# Tuning a Nanobody Against an S1 Motif Domain

The target is the S1 motif domain of polyribonucleotide nucleotidyltransferase from Rubrobacter xylanophilus.

Target sequence: GDIYVGKVVKTTNFGAFVELTPGRDGLLHISRLAPGKQRVRRVEDVLNEGDVVKVRVLEIDKQNRISLEMV

Starting nanobody, numbered sequentially: EVQLVESGGGLVKPGGSLRLSCAASGFTFSIYAIAWFRQAPGKEREFVSKIINNGNTNYADSVKGRFTISRDNAKNSLYLQMNSLRAEDTAVYYCARRDSRSGSNAYIWGQGTLVTVSS

Here is the predicted structure of the unmutated complex.
Amino acid sequence: GDIYVGKVVKTTNFGAFVELTPGRDGLLHISRLAPGKQRVRRVEDVLNEGDVVKVRVLEIDKQNRISLEMV
Amino acid sequence: EVQLVESGGGLVKPGGSLRLSCAASGFTFSIYAIAWFRQAPGKEREFVSKIINNGNTNYADSVKGRFTISRDNAKNSLYLQMNSLRAEDTAVYYCARRDSRSGSNAYIWGQGTLVTVSS
């Protein structure tokens, strides 16, 4: 549940990678970019590289991959 | 059809304030990031501010602390409160959304509203 102010470093068709600390990125999945059942067609409709976003860590998996949600 | 219509521009003295509005239609406003850009005569269009769908904001360094972006999703409207205006803020201000039909960094633009800051 930690909250970070991170910078979007890369966008892909499935989400955005957000740098939380130097060398440590998390993934904001495209399904978590809109409230409720609304659909985002492209990550770039919401986020671009260089954007600063407040995020919460949802989980860290067995391969140390960090999953994020927007706060 | 996607439309963005800016209003609220005008003539103002240095140090003054203006509030710009952008009325949006033809798309689900609440899910998109919406931005303000500006273009001074003879210069390239430059980023001013952006508000994403959850309310997080981003600002160009030149306007931080003076400009405030906001949105009202119920009214499909975007706003820019501009305080402590300077001569260098003189420009046509544009409301913009990404063009999701394109594979490029293209935007859908409004027609713009002129802000003139002059003694």
């Amino acid at each position: 549940g930690d909250i970070y102010v991170g910078k979007v470093v890369k966008t892909t068709n499935f989400g955005a990678f957000v740098e939380l600390t130097p060398g440590r990125d998390g993934l904001l999945h495209i399904s978590r970019l809109a409230p409720g059942k609304q659909r985002v067609r492209r990550v770039e409709d919401v986020l671009n590289e260089g954007d600063v976003v407040k995020v919460r860590v949802l989980e860290i998996d067995k391969q140390n991959r960090i999953s994020l949600e927007m706060v | 059809e996607v439309q963005l219509v800016e209003s609220g521009g005008g003539l103002v003295k240095p140090g003054g304030s203006l509030r710009l509005s952008c009325a949006a239609s033809g798309f689900t406003f609440s899910i998109y990031a919406i931005a303000w850009f500006r273009q001074a005569p003879g210069k390239e269009r430059e980023f001013v501010s952006k508000i994403i769908n959850n309310g997080n904001t981003n600002y160009a360094d030149s306007v931080k602390g003076r400009f405030t972006i906001s949105r009202d999703n119920a009214k499909n409207s975007l706003y820019l409160q501009m305080n402590s205006l300077r001569a260098e803020d003189t420009a046509v201000y544009y409301c913009a959304r990404r063009d999701s039909r394109s594979g490029s960094n293209a935007y859908i633009w409004g027609q713009g509203t002129l802000v003139t800051v002059s003694s």

All structures and binding outcomes here are computed predictions, not measurements.

## Candidate 1

Q: The binder's Ser30 grazes target Gln38, and its Tyr32 rests against target Asp45. Do S30E and Y32H reduce predicted binding?

A: No, it holds, and the starting design remains the parent. Glu30 hydrogen-bonds to Gln38, while His32 keeps the Asp45 contact, suggesting that a smaller ring suffices.

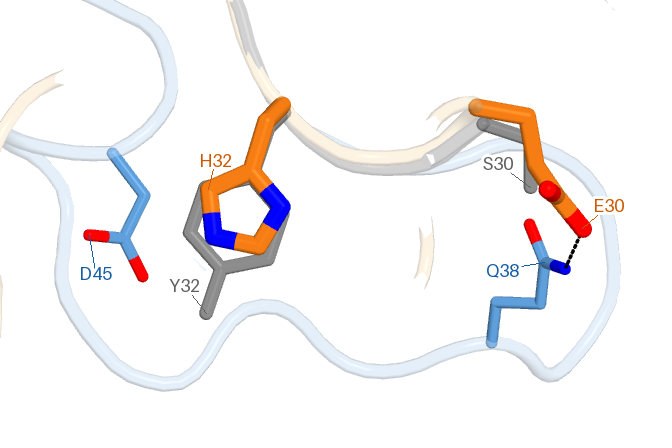
S30E and Y32H beside target Gln38 and Asp45, with old side chains gray, new ones orange and target residues blue. Here and below, any dashes link polar atoms that lie close in one sampled model; the discussion ignores those that don't recur across predictions.

## Candidate 2

Q: Binder Ser30 brushes target Gln38, and binder Arg101 has no steady partner. Is modelled binding diminished with S30E and R101S?

A: No, it is about the same, so the parent stays. Glu30 again bonds to Gln38, binder Ser100 and, faintly, Ser101 meet target Arg41, and binder Arg98 reaches target Asp45. These additions apparently count for little.

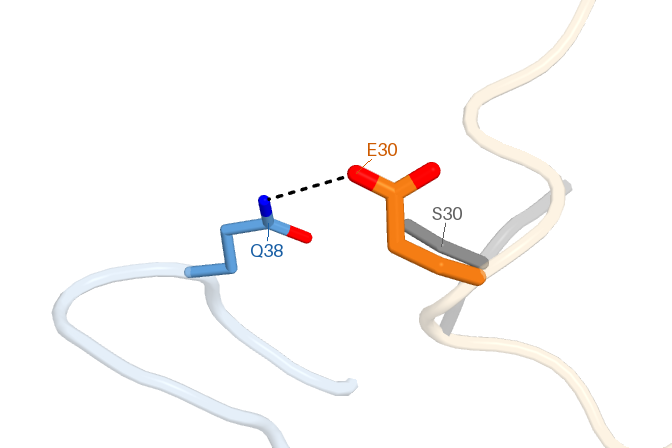
S30E beside target Gln38.

## Candidate 3

Q: Binder Ile31 lies against target Gln38, and binder Tyr107 skims target Asn48. Is the variant with I31T and Y107D worth synthesizing for tighter binding?

A: No, it is predicted to bind worse. No reliable bound structure emerges, so contacts cannot explain the loss.

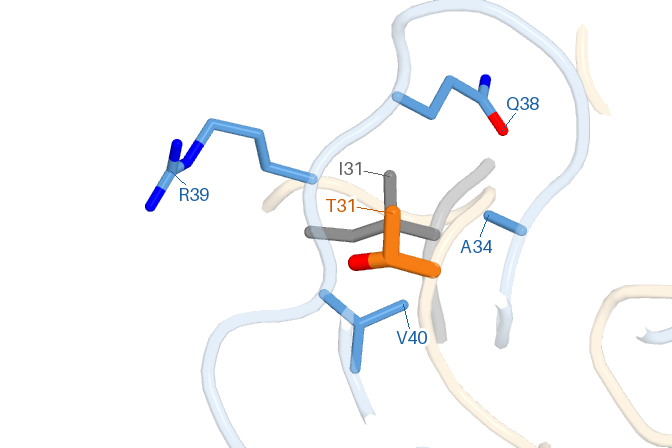
I31T near target Gln38, Arg39 and Val40.

## Candidate 4

Q: Binder Lys50 forms a salt bridge with target Asp51 and hydrogen-bonds to the target's Asn48 and Val46 backbone. Binder Ser102 grazes target Arg42. Are K50N and S102R a help, a hindrance, or neither?

A: A major hindrance to predicted binding, leaving the nanobody's placement uncertain. Short, neutral asparagine cannot keep the salt bridge, and the added arginine may repel Arg42.

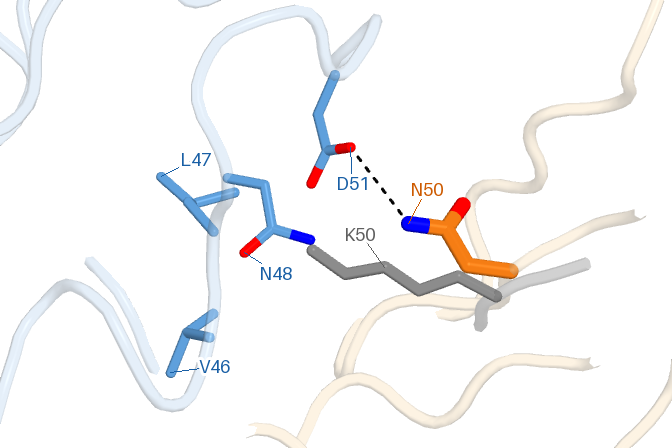
K50N near target Val46, Asn48 and Asp51.

## Candidate 5

Q: Binder Arg98 leans on the target's Glu44, close to its like-charged Arg42, while binder Arg101 lacks a steady contact. Would R98L and R101N leave binding unaffected?

A: No, predicted binding drops sharply, with no dependable pose. Perhaps losing a long polar side chain beside Glu44 outweighs any relief from repulsion, though either mutation could contribute.

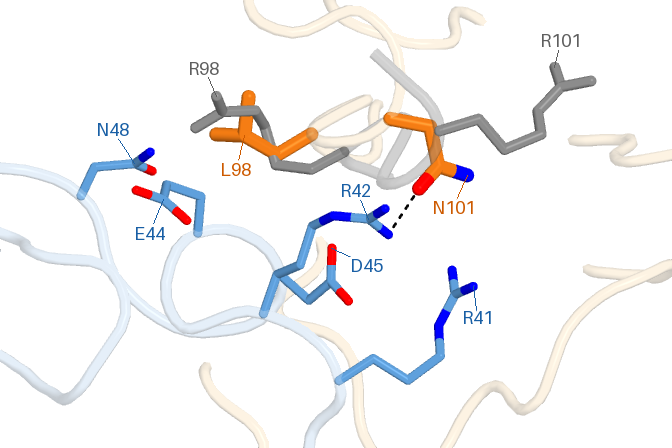
R98L and R101N near target Arg41, Arg42 and Glu44.

## Candidate 6

Q: Binder Ala33 touches target Val46 and shares a backbone hydrogen bond with target Asp45; binder Arg101 has no regular partner. Do A33N and R101L reduce binding?

A: Yes, predicted binding falls, and the bound arrangement is unclear. Asparagine may fit poorly where the backbones meet, but its effect is not isolated.

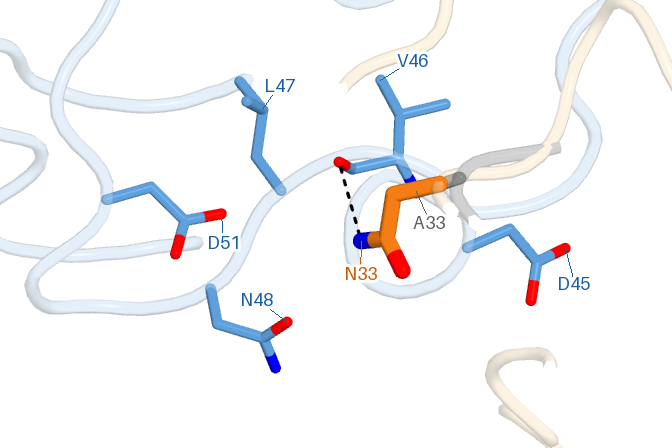
A33N near target Asp45 and Val46.

## Candidate 7

Q: Binder Tyr32 rests on target Asp45, and binder Ser100 skims the target's Arg41, Arg42 and Asp45. Is binding diminished with Y32A and S100R?

A: Yes, greatly, according to the prediction, which settles on no trustworthy structure. Removing the ring and placing a positive charge near two arginines are both plausible costs.

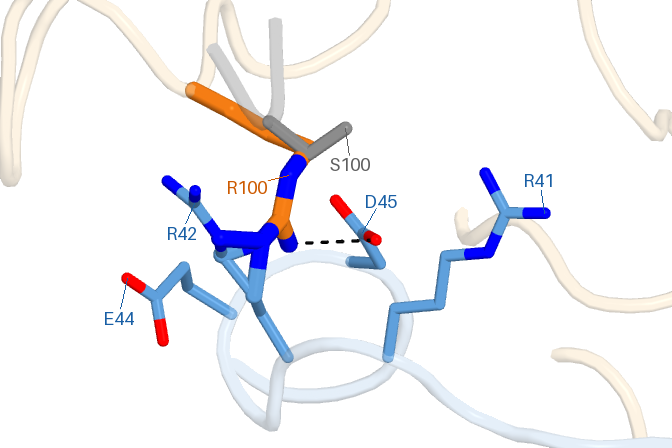
S100R near target Arg41, Arg42 and Asp45.

## Candidate 8

Q: Binder Tyr32 contacts target Asp45, while binder Gly55 touches nothing consistently. Is the variant with Y32H and G55E worth synthesizing?

A: Yes, likely so: predicted binding is far stronger, and this becomes the parent. His32 keeps the Asp45 contact, while Glu55 forms a salt bridge with target Lys54 and lies against target Val71.

The binder's Asn53 trades a hydrogen bond to the backbone of target Leu33 for one to that of Val71, which binder Asn56 also gains. Binder Arg98 takes over Lys50's bond to target Asn48, and binder Ile52 leaves target Leu47. The new charge pair may anchor CDR2, the second binding loop, although neither mutation is tested alone.

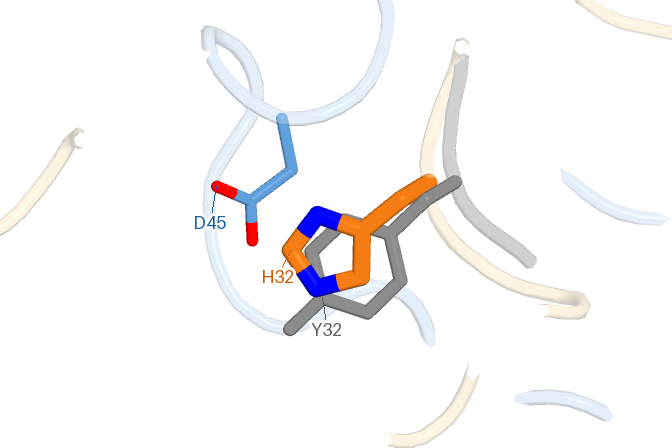
Y32H beside target Asp45.

## Candidate 9

Q: Binder Ile52 nestles against target Val46 and Met70, and binder Arg98 bonds to target Asn48. What is the verdict on I52L with R98M: help, hindrance, or neither?

A: A large predicted hindrance, with no convincing pose. Leucine branches differently and may fit this hydrophobic patch poorly, while methionine lacks arginine's hydrogen-bond donors.

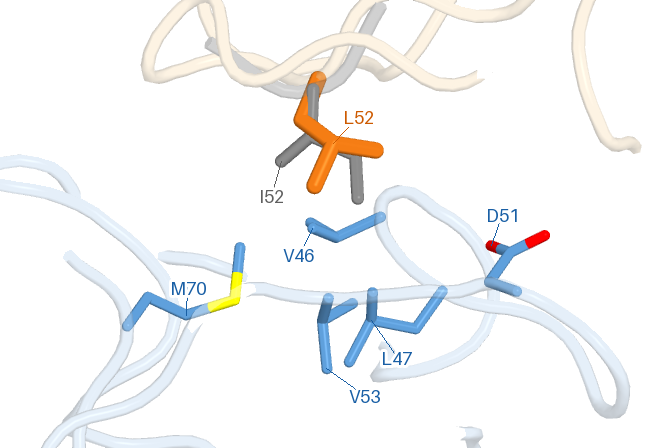
I52L near target Val46 and Met70.

## Candidate 10

Q: Binder Asn53 hydrogen-bonds to the target's Val71 backbone, and binder Ser100 to target Arg42 and Asp45. Is it true that N53L and S100Y leave binding unaffected?

A: No, computed binding falls steeply. Leu53 touches target Ala34 and Val46, Tyr100 meets target Arg42 and Glu44, and binder Ile52 shifts from target Val46 to Leu47. The added bulk seems a poor exchange for hydrogen bonds.

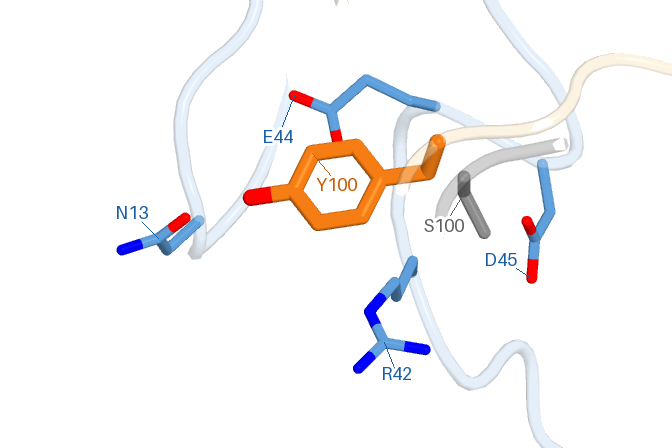
S100Y near target Arg42, Glu44 and Asp45.

## Candidate 11

Q: Binder Glu55 pairs with target Lys54 and touches target Val71, while binder Asn56 bonds to both their backbones. Do E55T and N56T reduce binding?

A: Yes, modelled binding weakens. Thr55 only grazes Val71, and Thr56 rests on target Val53 and Met70. Binder Lys50 regains target Asn48 and binder Ile52 changes partners, which probably cannot offset the lost salt bridge and backbone bonds.

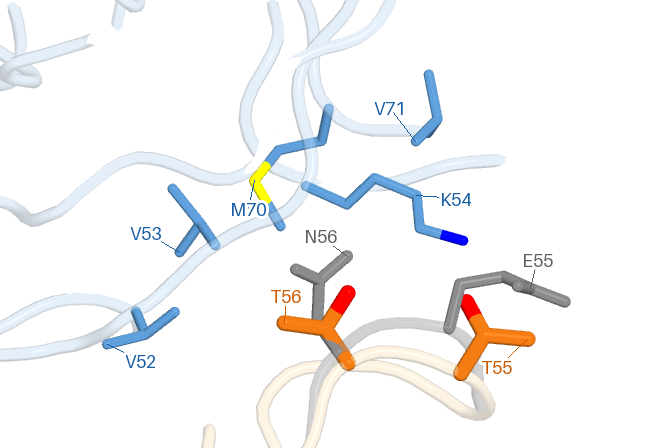
E55T and N56T near target Val53, Lys54, Met70 and Val71.

## Candidate 12

Q: Binder Ser30 now hydrogen-bonds to target Gln38, while binder Ile31 loosely brushes the target's Gln38 through Arg41, Asp45 and Val46. Is binding diminished with S30E and I31T?

A: No, predicted binding is enhanced, and both mutations join the parent. Glu30 lies against target Lys37 and bonds to the Gln38 backbone, Thr31 settles on target Gln38 and Val40, and binder Tyr107 gains a hydrogen bond to target Asn48. Earlier candidates containing either mutation brought no gain, so the benefit likely depends on the accompanying residues.

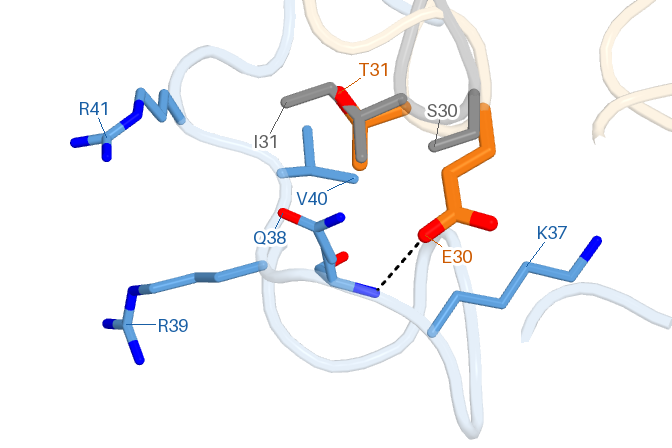
S30E and I31T near target Lys37, Gln38 and Val40.

## Candidate 13

Q: Binder His32 rests on target Asp45, and binder Lys50 engages the target's Asp51 and Val46 backbone. Is the variant with H32D and K50I worth making?

A: No, it is expected to bind far worse, and its position is unresolved. Aspartate may repel Asp45, while isoleucine offers Asp51 no countercharge.

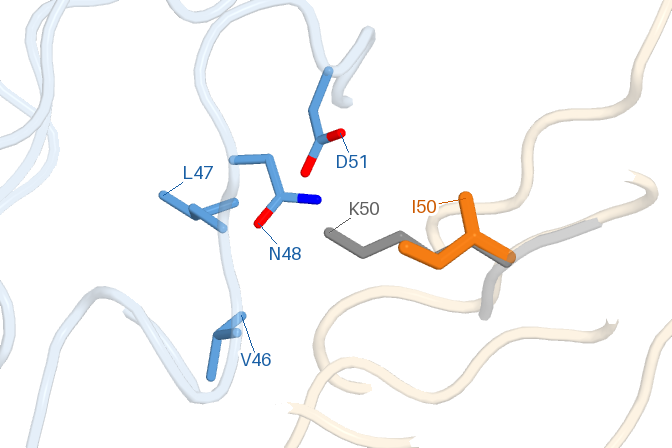
K50I laid onto the parent's pose, near target Val46 and Asp51.

## Candidate 14

Q: Binder Ile52 contacts target Val46 and Met70; binder Arg98 touches target Glu44 and bonds to target Asn48. Do I52L and R98Q help, hinder, or do neither?

A: They hinder predicted binding severely, yielding no reliable complex. Glutamine may lack the necessary reach or charge, but I52L, shared with candidate 9, could also explain both losses.

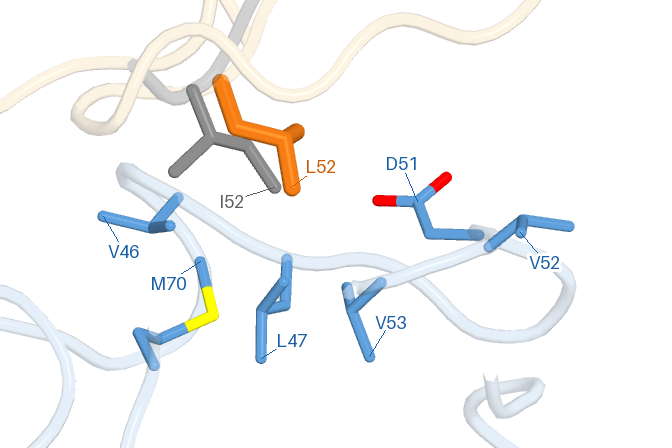
I52L near target Val46, Leu47 and Met70.

## Candidate 15

Q: Binder Lys50 holds the target's Asp51 and Val46 backbone, and binder Ile52 sits against target Val46 and Met70. Would K50Y and I52L leave binding unchanged?

A: No, modelled binding plunges, and the geometry is uncertain. Losing the salt bridge is a likely cost, as with the other Lys50 replacements, though leucine may add to it.

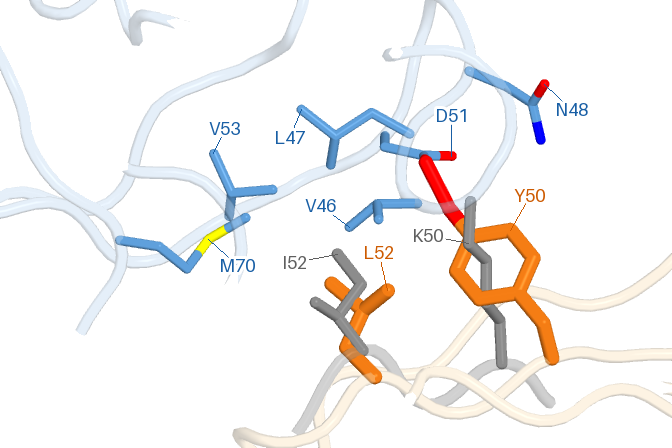
K50Y and I52L near target Val46, Asp51 and Met70.

## Candidate 16

Q: Binder Glu30 engages the target's Lys37 and Gln38 backbone, and binder Ala33 meets the target's Val46 and Asp45 backbone. Do E30L and A33M reduce binding?

A: Yes, predicted binding declines, and the parent stays. Leu30 touches Gln38 without the hydrogen bond. Met33 keeps alanine's contacts, but binder Lys50 loses its Val46 bond and close packing with target Asp51, and binder Asn56 loses its bond to target Val71. Methionine's bulk may displace its neighbors, though the mutations cannot be separated.

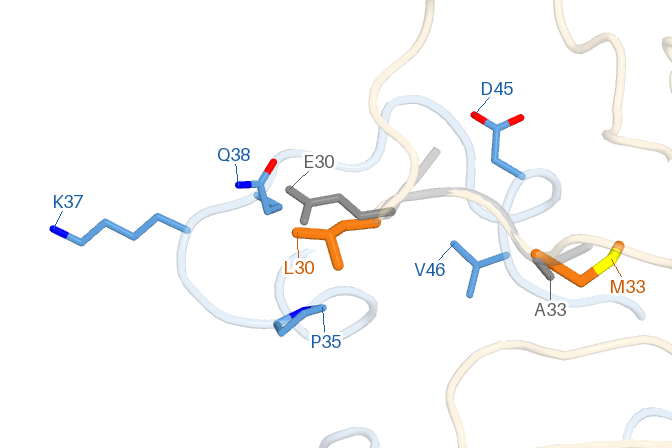
E30L and A33M near target Lys37, Gln38, Asp45 and Val46.

## What this target wants

The best design is candidate 12, carrying S30E, I31T, Y32H and G55E, with far stronger predicted binding than the start.

Final sequence: EVQLVESGGGLVKPGGSLRLSCAASGFTFETHAIAWFRQAPGKEREFVSKIINNENTNYADSVKGRFTISRDNAKNSLYLQMNSLRAEDTAVYYCARRDSRSGSNAYIWGQGTLVTVSS

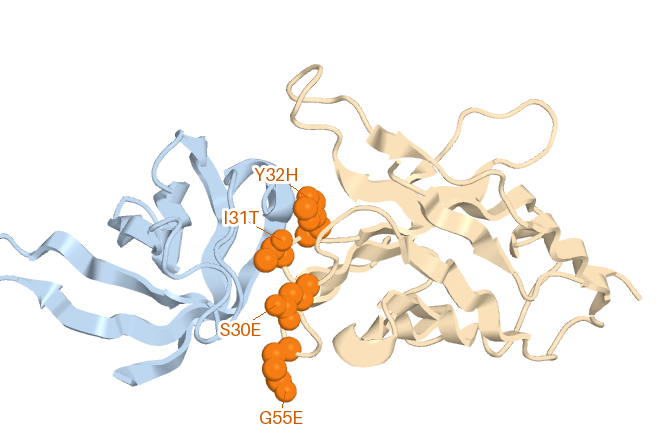
The final complex, with the target pale blue, the binder pale orange and side chains changed from the start as orange spheres.

Because mutations come in pairs, single-position preferences are inferences. In the binder's CDR2, the predictions favor complementary charges: Lys50 for target Asp51, and Glu55 for target Lys54. They also favor hydrophobic Ile52 against target Val46 and Met70, with binder Asn53 and Asn56 bonding to the target's backbone.

In CDR1, they favor acidic Glu30 and compact Thr31 along the target's Lys37 to Val40 loop, a ring at binder position 32 against target Asp45, and small Ala33 where the backbones meet. In CDR3, they favor long, positive Arg98 by target Glu44 and Asn48, and small, polar Ser100 by target Asp45.

They disfavor removing either salt bridge, enlarging binder positions 33 or 100, replacing binder Arg98, swapping binder Ile52 for leucine, and trading hydrogen bonds for bulk.